How do you grip a surface with so few side chains to hold? This site on the DUF3060 domain-containing protein from Pseudoleptotrichia goodfellowii is rich in glycine, alanine and small polar residues, with a tyrosine among its strands and a greasy helix nearby. A binder has to cover exposed backbone without stranding polar groups away from water.

The target sequence: MFPTVISILMHKIRKQKTAVKKAKSTKGKKIVINGASITKTVTLNGESLEITGASNHITVKGNVSSLTVNGADNTVTLDSVSSINVYGTSNKIYYKTAPSKSGKPSISVTGADSTVSKR

The starting design, a 94-residue helical minibinder: SDEKLLIAIKKNLEAIQEILEEAEEELEEPNAKENIKIHKKAAKALIKAMYAIADHLKDKKLKKFILKEIKELKEYVEEIFKKLLKKVDDDDDD

Modelled complex:
Amino acid sequence: MFPTVISILMHKIRKQKTAVKKAKSTKGKKIVINGASITKTVTLNGESLEITGASNHITVKGNVSSLTVNGADNTVTLDSVSSINVYGTSNKIYYKTAPSKSGKPSISVTGADSTVSKR
Amino acid sequence: SDEKLLIAIKKNLEAIQEILEEAEEELEEPNAKENIKIHKKAAKALIKAMYAIADHLKDKKLKKFILKEIKELKEYVEEIFKKLLKKVDDDDDD
């Protein structure tokens, strides 16, 4: 019973998502980290990074096009990033610089107690 | 926009589904109790994140519906982990 109700909601949203994914066979280089309590260092050269989960501690070296964080209590440390999108609770994101003139990325934070700070 | 918030809620839900499946598989693995507790902590954190995202929904009827669904998900997840941890403890009785 319960999974069926949630499946209906996911179906409505997934249909739009699936159409976009299918049309983009050369979907931009995107690295995905899903899990809990992962500690990892990755090096990117222009890719996008998506982190979904809880209590992950990710260090990213190099240049990141877009960072997306979905979850809780994640800590992400970046060098250069153009765009940061954070959804959830108590996520902490640190960046050094951005390729824009201001040296500041585009930042969007939704939820509670999440922060994005220059380091 | 509410659409982006729903997508984010959906991604956390998908991660919870994966966590529940992985937690069930831990029953047959070493350190089952400890690993099931780790999965439980992760699922609870994602539910907390879903609530925080839903609080930003602008459509009041949609927000009420989504908050109700998250509450039902929370109860379901709590019941699943209660059953899994009981199974681990019952295996110790053999």

Every structure and binding effect here comes from computation, not measurement. Each round makes one mutation in the current lead, which begins as the starting design.

## Round 1: E72K

Problem: Binder E72, in helix 3, has no steady target contact. How does E72K alter the interaction?

Solution: The predicted interaction is diminished, and the mutation is dropped. No reliable pose emerges. Reversing the charge may be unwelcome against a lysine-rich target, but no contacts confirm that.

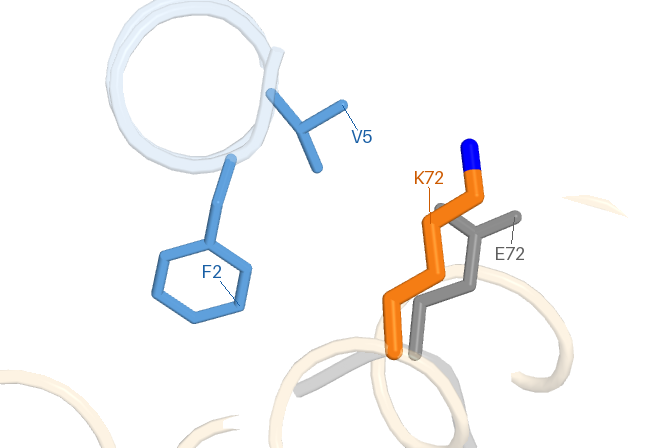
E72K near target F2 and V5, with the old side chain gray, the new one orange and target residues blue. In every panel, a dashed line is a polar contact in that particular model; some don't hold up in repeat predictions, and the text doesn't count them.

## Round 2: A8M

Problem: Binder A8, in helix 1, rests against target Y87. Is the binder improved by A8M?

Solution: It appears so: predicted binding improves greatly, and this becomes the current lead. M8 lies against target N70 and Y87, and its backbone hydrogen-bonds to N70. Binder N12 also gains a hydrogen bond to N70, while binder K4 settles on Y87. The longer, nonpolar side chain probably fills space that alanine leaves empty, seating the helix so that its polar groups find partners.

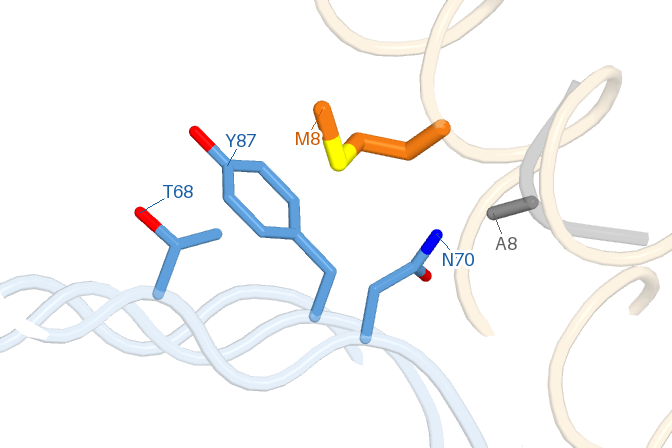
A8M with target T68, N70 and Y87.

## Round 3: A52M

Problem: Binder A52, in helix 2, sits against target G111. Does A52M push affinity up or down?

Solution: Sharply down, by prediction, so alanine stays. M52 meets target A112 instead; binder K48 picks up target T89, and binder L13 loses target I13. Glycine lets a helix approach closely, and a long side chain likely spoils that fit.

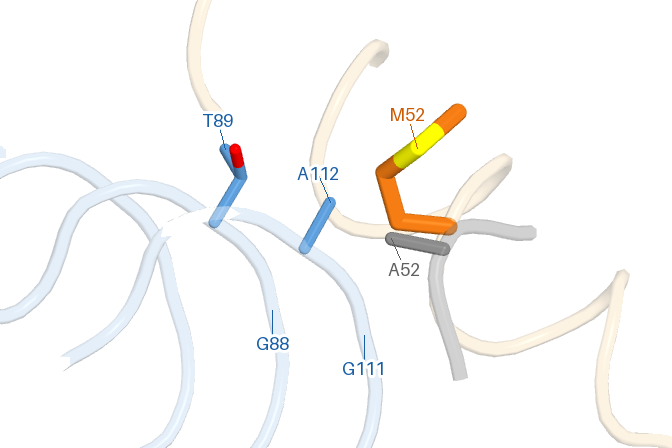
A52M with target G88, T89, G111 and A112.

## Round 4: E14I

Problem: In the current lead, binder E14 on helix 1 has no stable target partner. Is binding impaired by E14I?

Solution: No, predicted binding is preserved, and the lead stands. I14 touches target I13 while binder L13 lets go of it, so one hydrophobic contact may simply replace another.

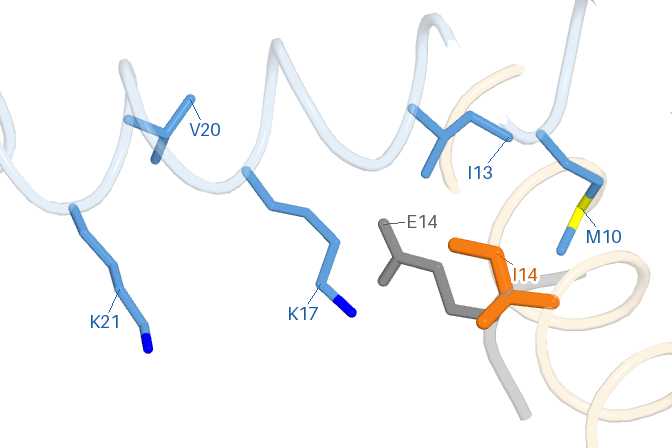
E14I with target M10, I13, K17, V20 and K21.

## Round 5: E14D

Problem: E14D shortens the same unpartnered glutamate but keeps its charge. How does this alter the interaction?

Solution: The modelled interaction is about the same, so E14 stays. D14 finds no lasting partner, and binder L13 again loses target I13, apparently at little cost.

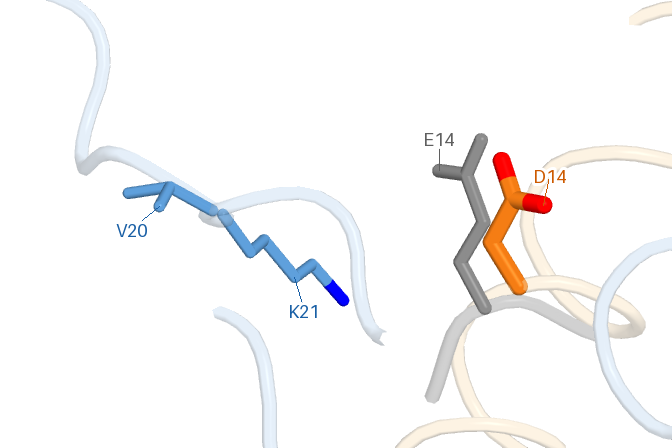
E14D with target V20 and K21.

## Round 6: A15F

Problem: Binder A15, in helix 1, only grazes target T52. Is the binder improved by A15F?

Solution: It appears so: predicted binding is better, and the current lead now carries A8M and A15F. F15 lies across target N34, G35 and G53, and the pose shifts. Target G88 trades binder A49 for A52, while binder L13 loses target I13 and binder L46 loses target G71. A longer side chain plausibly reaches exposed backbone that alanine cannot, though the shift may contribute too.

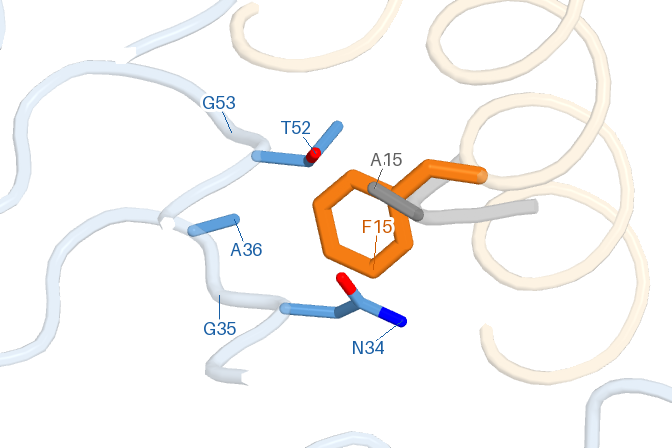
A15F with target N34, G35, A36, T52 and G53.

## Round 7: K10D

Problem: Binder K10, in helix 1, holds no steady contact in the current lead. Does K10D push affinity up or down?

Solution: Neither direction, the prediction suggests, and the lead is unchanged. D10 touches target I13, and both it and binder E14 form salt bridges with target K17. Binder E72 and L73 reach target V5 and I6, respectively. Exposed salt bridges often gain little over contact with water, which may apply here.

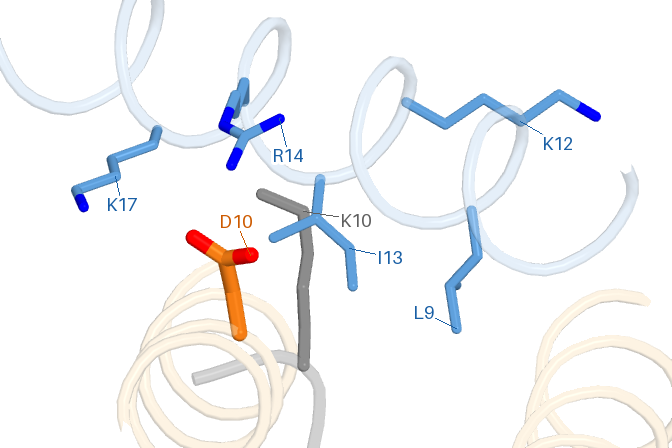
K10D with target L9, K12, I13, R14 and K17.

## Round 8: M8F

Problem: Binder M8 covers target N70 and Y87, with a backbone hydrogen bond to N70. Is binding impaired by M8F?

Solution: No, computed binding holds level, and methionine stays. The pose shifts, but F8 keeps those interactions and adds target T68. Either large hydrophobic side chain seems able to fill this spot.

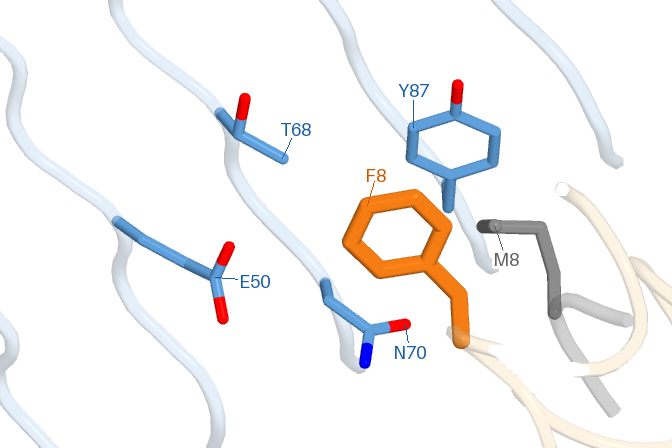
M8F with target E50, T68, N70 and Y87.

## Round 9: D90E

Problem: Binder D90, at the far end of helix 3, has no regular target contact. How does D90E alter the interaction?

Solution: It leaves the predicted interaction essentially unaltered and is not kept. E90 is also unpartnered, as expected for a conservative swap away from the interface.

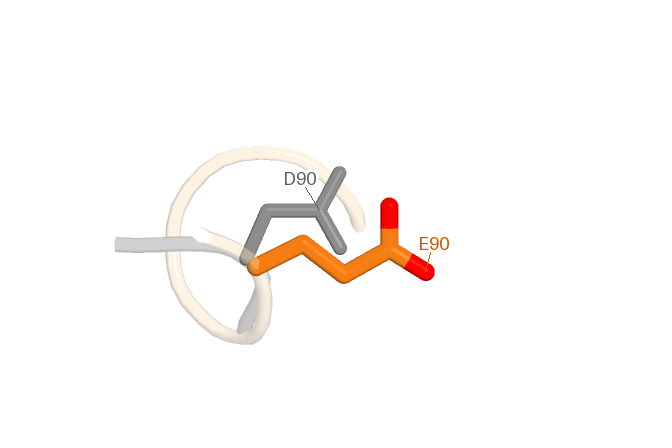
D90E, with the old binder laid onto the new pose and no target residue close enough to draw.

## Round 10: E69D

Problem: Binder E69, in helix 3, leans on target V5. Is the binder improved by E69D?

Solution: It appears not; predicted binding hardly moves, and the lead stands. D69 touches target L9 instead, presumably exchanging one modest contact with the greasy helix for another.

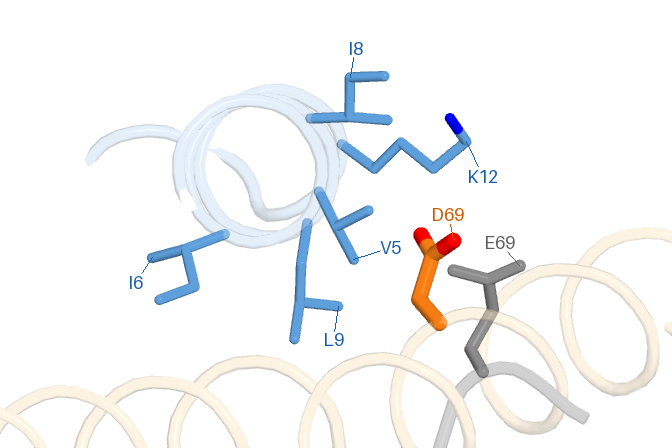
E69D with target V5, I6, I8, L9 and K12.

## Round 11: E3N

Problem: Binder E3, early in helix 1, lacks a consistent target partner. Does E3N push affinity up or down?

Solution: Neither way in the model, so E3 remains. N3 just brushes target Q16, and binder E69 gains target L9. Both contacts are probably too peripheral to matter.

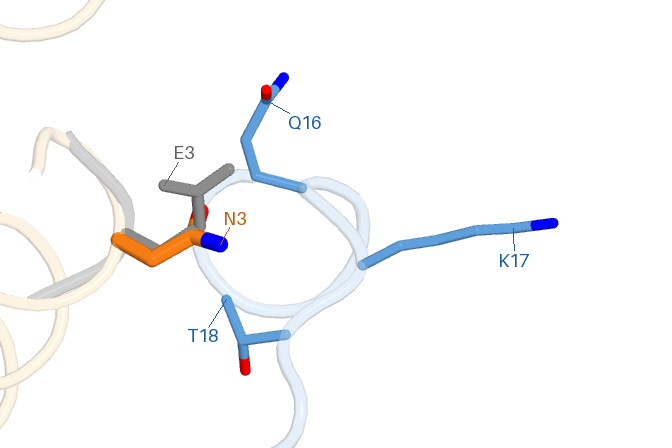
E3N near target Q16, K17 and T18, with the old binder laid onto the new pose.

## Round 12: I53F

Problem: Binder I53, in helix 2, nestles against target Y87 and G88. Is binding impaired by I53F?

Solution: Yes, predicted binding is severely impaired, and isoleucine stays. The complex no longer has a trustworthy pose. The likely cause is a rigid ring too large for the space beside the tyrosine.

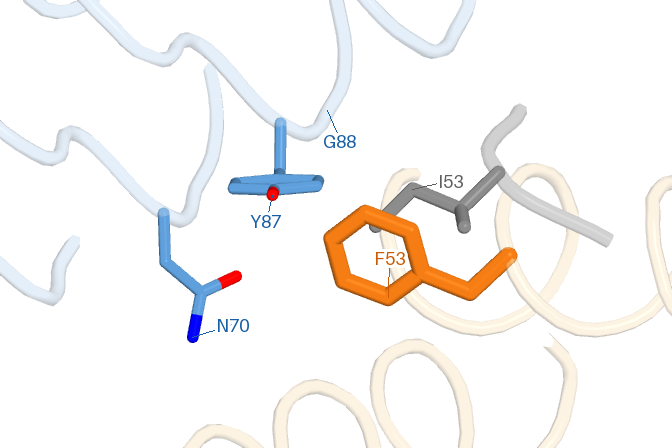
I53F with target N70, Y87 and G88.

## Round 13: L13Y

Problem: Binder L13, in helix 1, skims target L9 and M10. How does L13Y alter the interaction?

Solution: The computed interaction is much as before, and the lead holds. Y13 meets target F2, the pose shifts, and target G88 passes from binder A52 to A49. The aromatic pairing seems to add little overall.

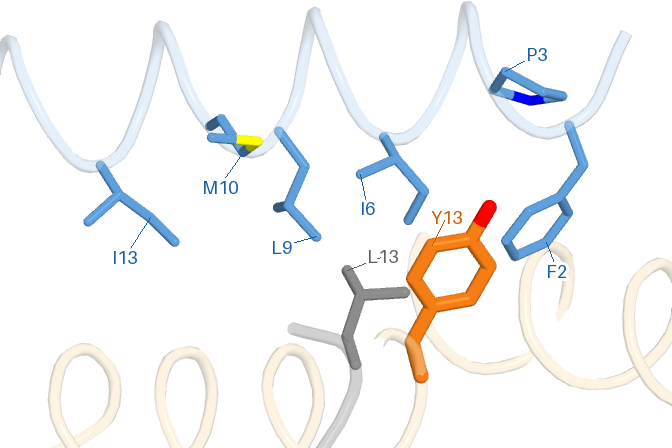
L13Y with target F2, P3, I6, L9, M10 and I13.

## Round 14: K10F

Problem: Binder K10 is still without a steady partner. Is the binder improved by K10F?

Solution: It appears not; predicted binding stays level, and lysine remains. F10 rests on target M10, and binder L73 gains target F2. With lysine, aspartate and phenylalanine faring alike, this position probably contributes little.

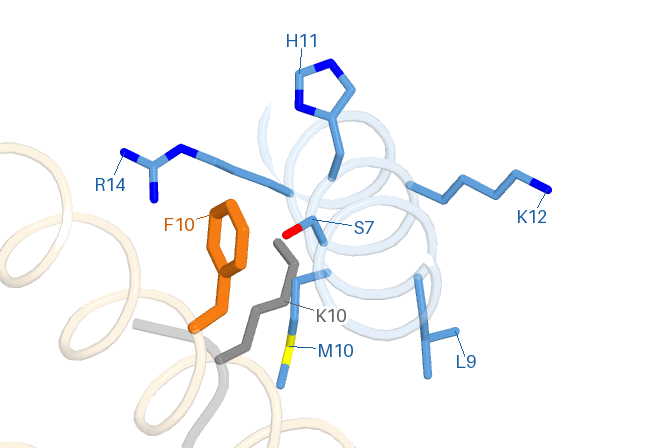
K10F with target S7, L9, M10, H11, K12 and R14.

## Round 15: L13H

Problem: L13H puts a polar ring where binder L13 lightly touches target L9 and M10. Does affinity go up or down?

Solution: Neither, by prediction, so leucine stays. H13 makes no lasting contact, the pose shifts, and target G88 again moves from binder A52 to A49. Leucine's light touch appears dispensable.

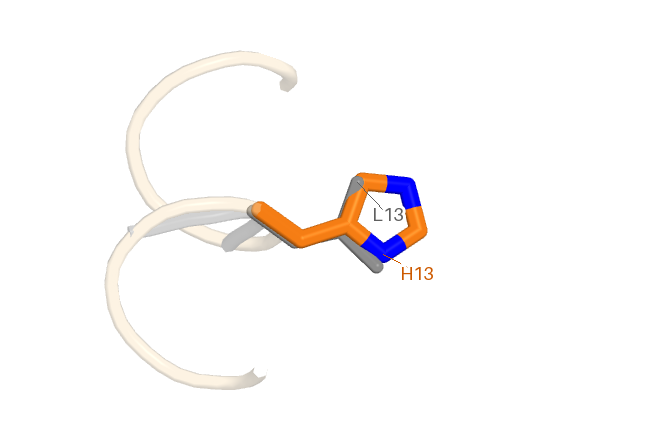
L13H, with the old binder laid onto the new pose and no target residue near enough to show.

## Round 16: E18Q

Problem: Binder E18, in helix 1, makes no persistent target contact. Is binding impaired by E18Q?

Solution: No, modelled binding is preserved, and the lead is unchanged. Q18 is equally unengaged, so the charge seems unimportant. Binder L6, L20 and F65 pick up target Q16, F2 and K12, respectively, without evident benefit.

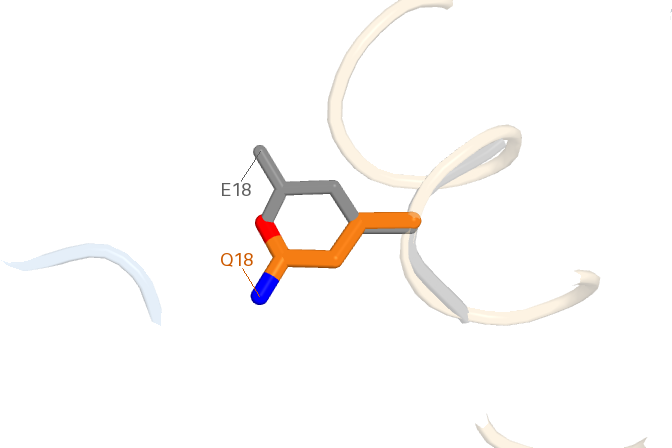
E18Q, with the old binder laid onto the new pose and no target residue within drawing range.

## Round 17: F15E

Problem: Binder F15 spans target N34, G35 and G53. How does F15E alter the interaction?

Solution: The predicted interaction is roughly unaltered, and phenylalanine stays. E15 retains only target G35. Target G88 switches from binder A52 to A49, and binder H56 stops packing against target G111. The ring is apparently not essential: reaching G35 may matter more, although the contacts do not fully explain this tolerance.

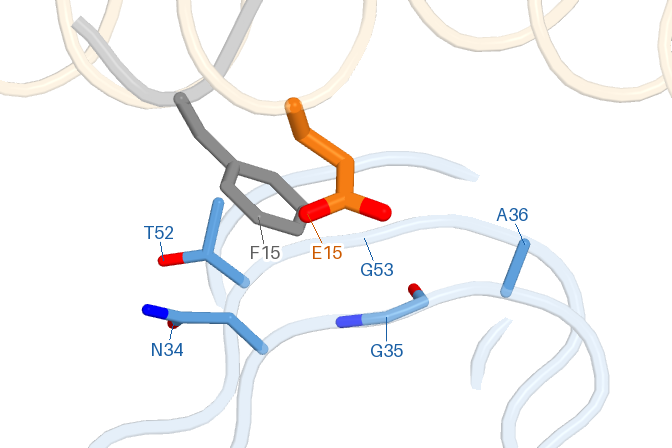
F15E with target N34, G35, A36, T52 and G53.

## Round 18: E69V

Problem: Binder E69 sits against target V5. Is the binder improved by E69V?

Solution: It appears not; predicted binding is about the same, and the mutation is not kept. V69 touches target V5, I6 and L9. Binder E72, L73 and Y76 gain target V5, I6 and P3, respectively, while binder A52 loses target G88. Valine suits this greasy surface, but packing here seems to count for little.

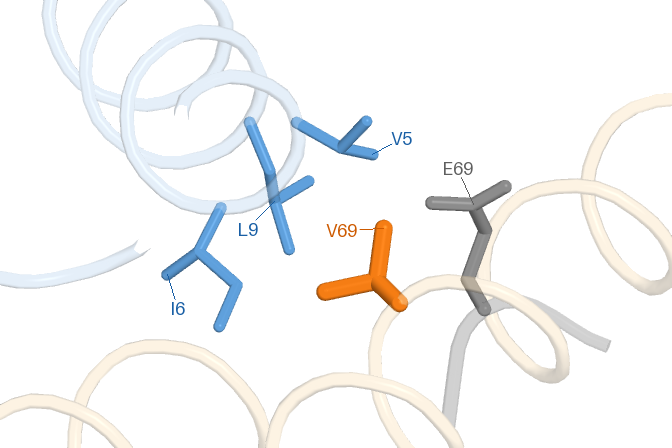
E69V with target V5, I6 and L9.

## What this target wants

The best design carries A8M and A15F. It is predicted to bind far better than the start, with a confidently modelled interface.

Its sequence: SDEKLLIMIKKNLEFIQEILEEAEEELEEPNAKENIKIHKKAAKALIKAMYAIADHLKDKKLKKFILKEIKELKEYVEEIFKKLLKKVDDDDDD

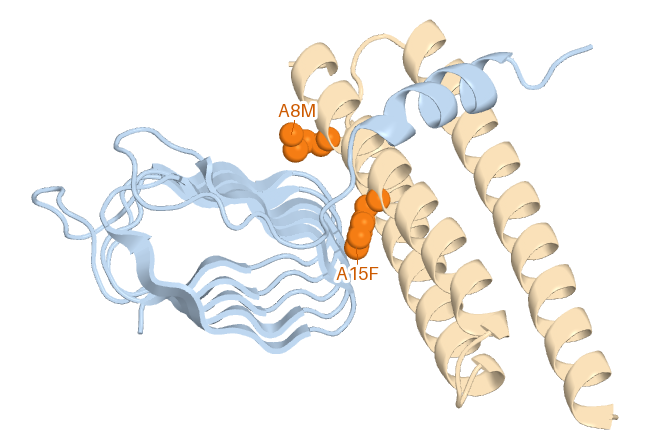
The whole final complex, with the target pale blue, the binder pale orange and side chains that differ from the start as orange spheres.

The predictions favor a grip on the target's strands and glycine-rich loops. On binder helix 1, they favor a large hydrophobic residue at position 8, methionine or phenylalanine, against target N70 and Y87. At position 15, phenylalanine beats alanine, and glutamate does about as well as phenylalanine, suggesting a need for reach toward target G35. Binder N12 hydrogen-bonds to target N70, K11 pairs with target E50, and H56 hydrogen-bonds to the backbone of target G111, though none of these was mutated.

On helix 2, the predictions favor a close fit: little A52 against target G88 and G111, and branched I53 against target Y87 and G88. They argue against extra bulk at either position, and against lysine at binder position 72. Extra hydrophobic contacts or salt bridges along the target's helix, from binder positions 10, 13, 14 or 69, bring no clear predicted gain.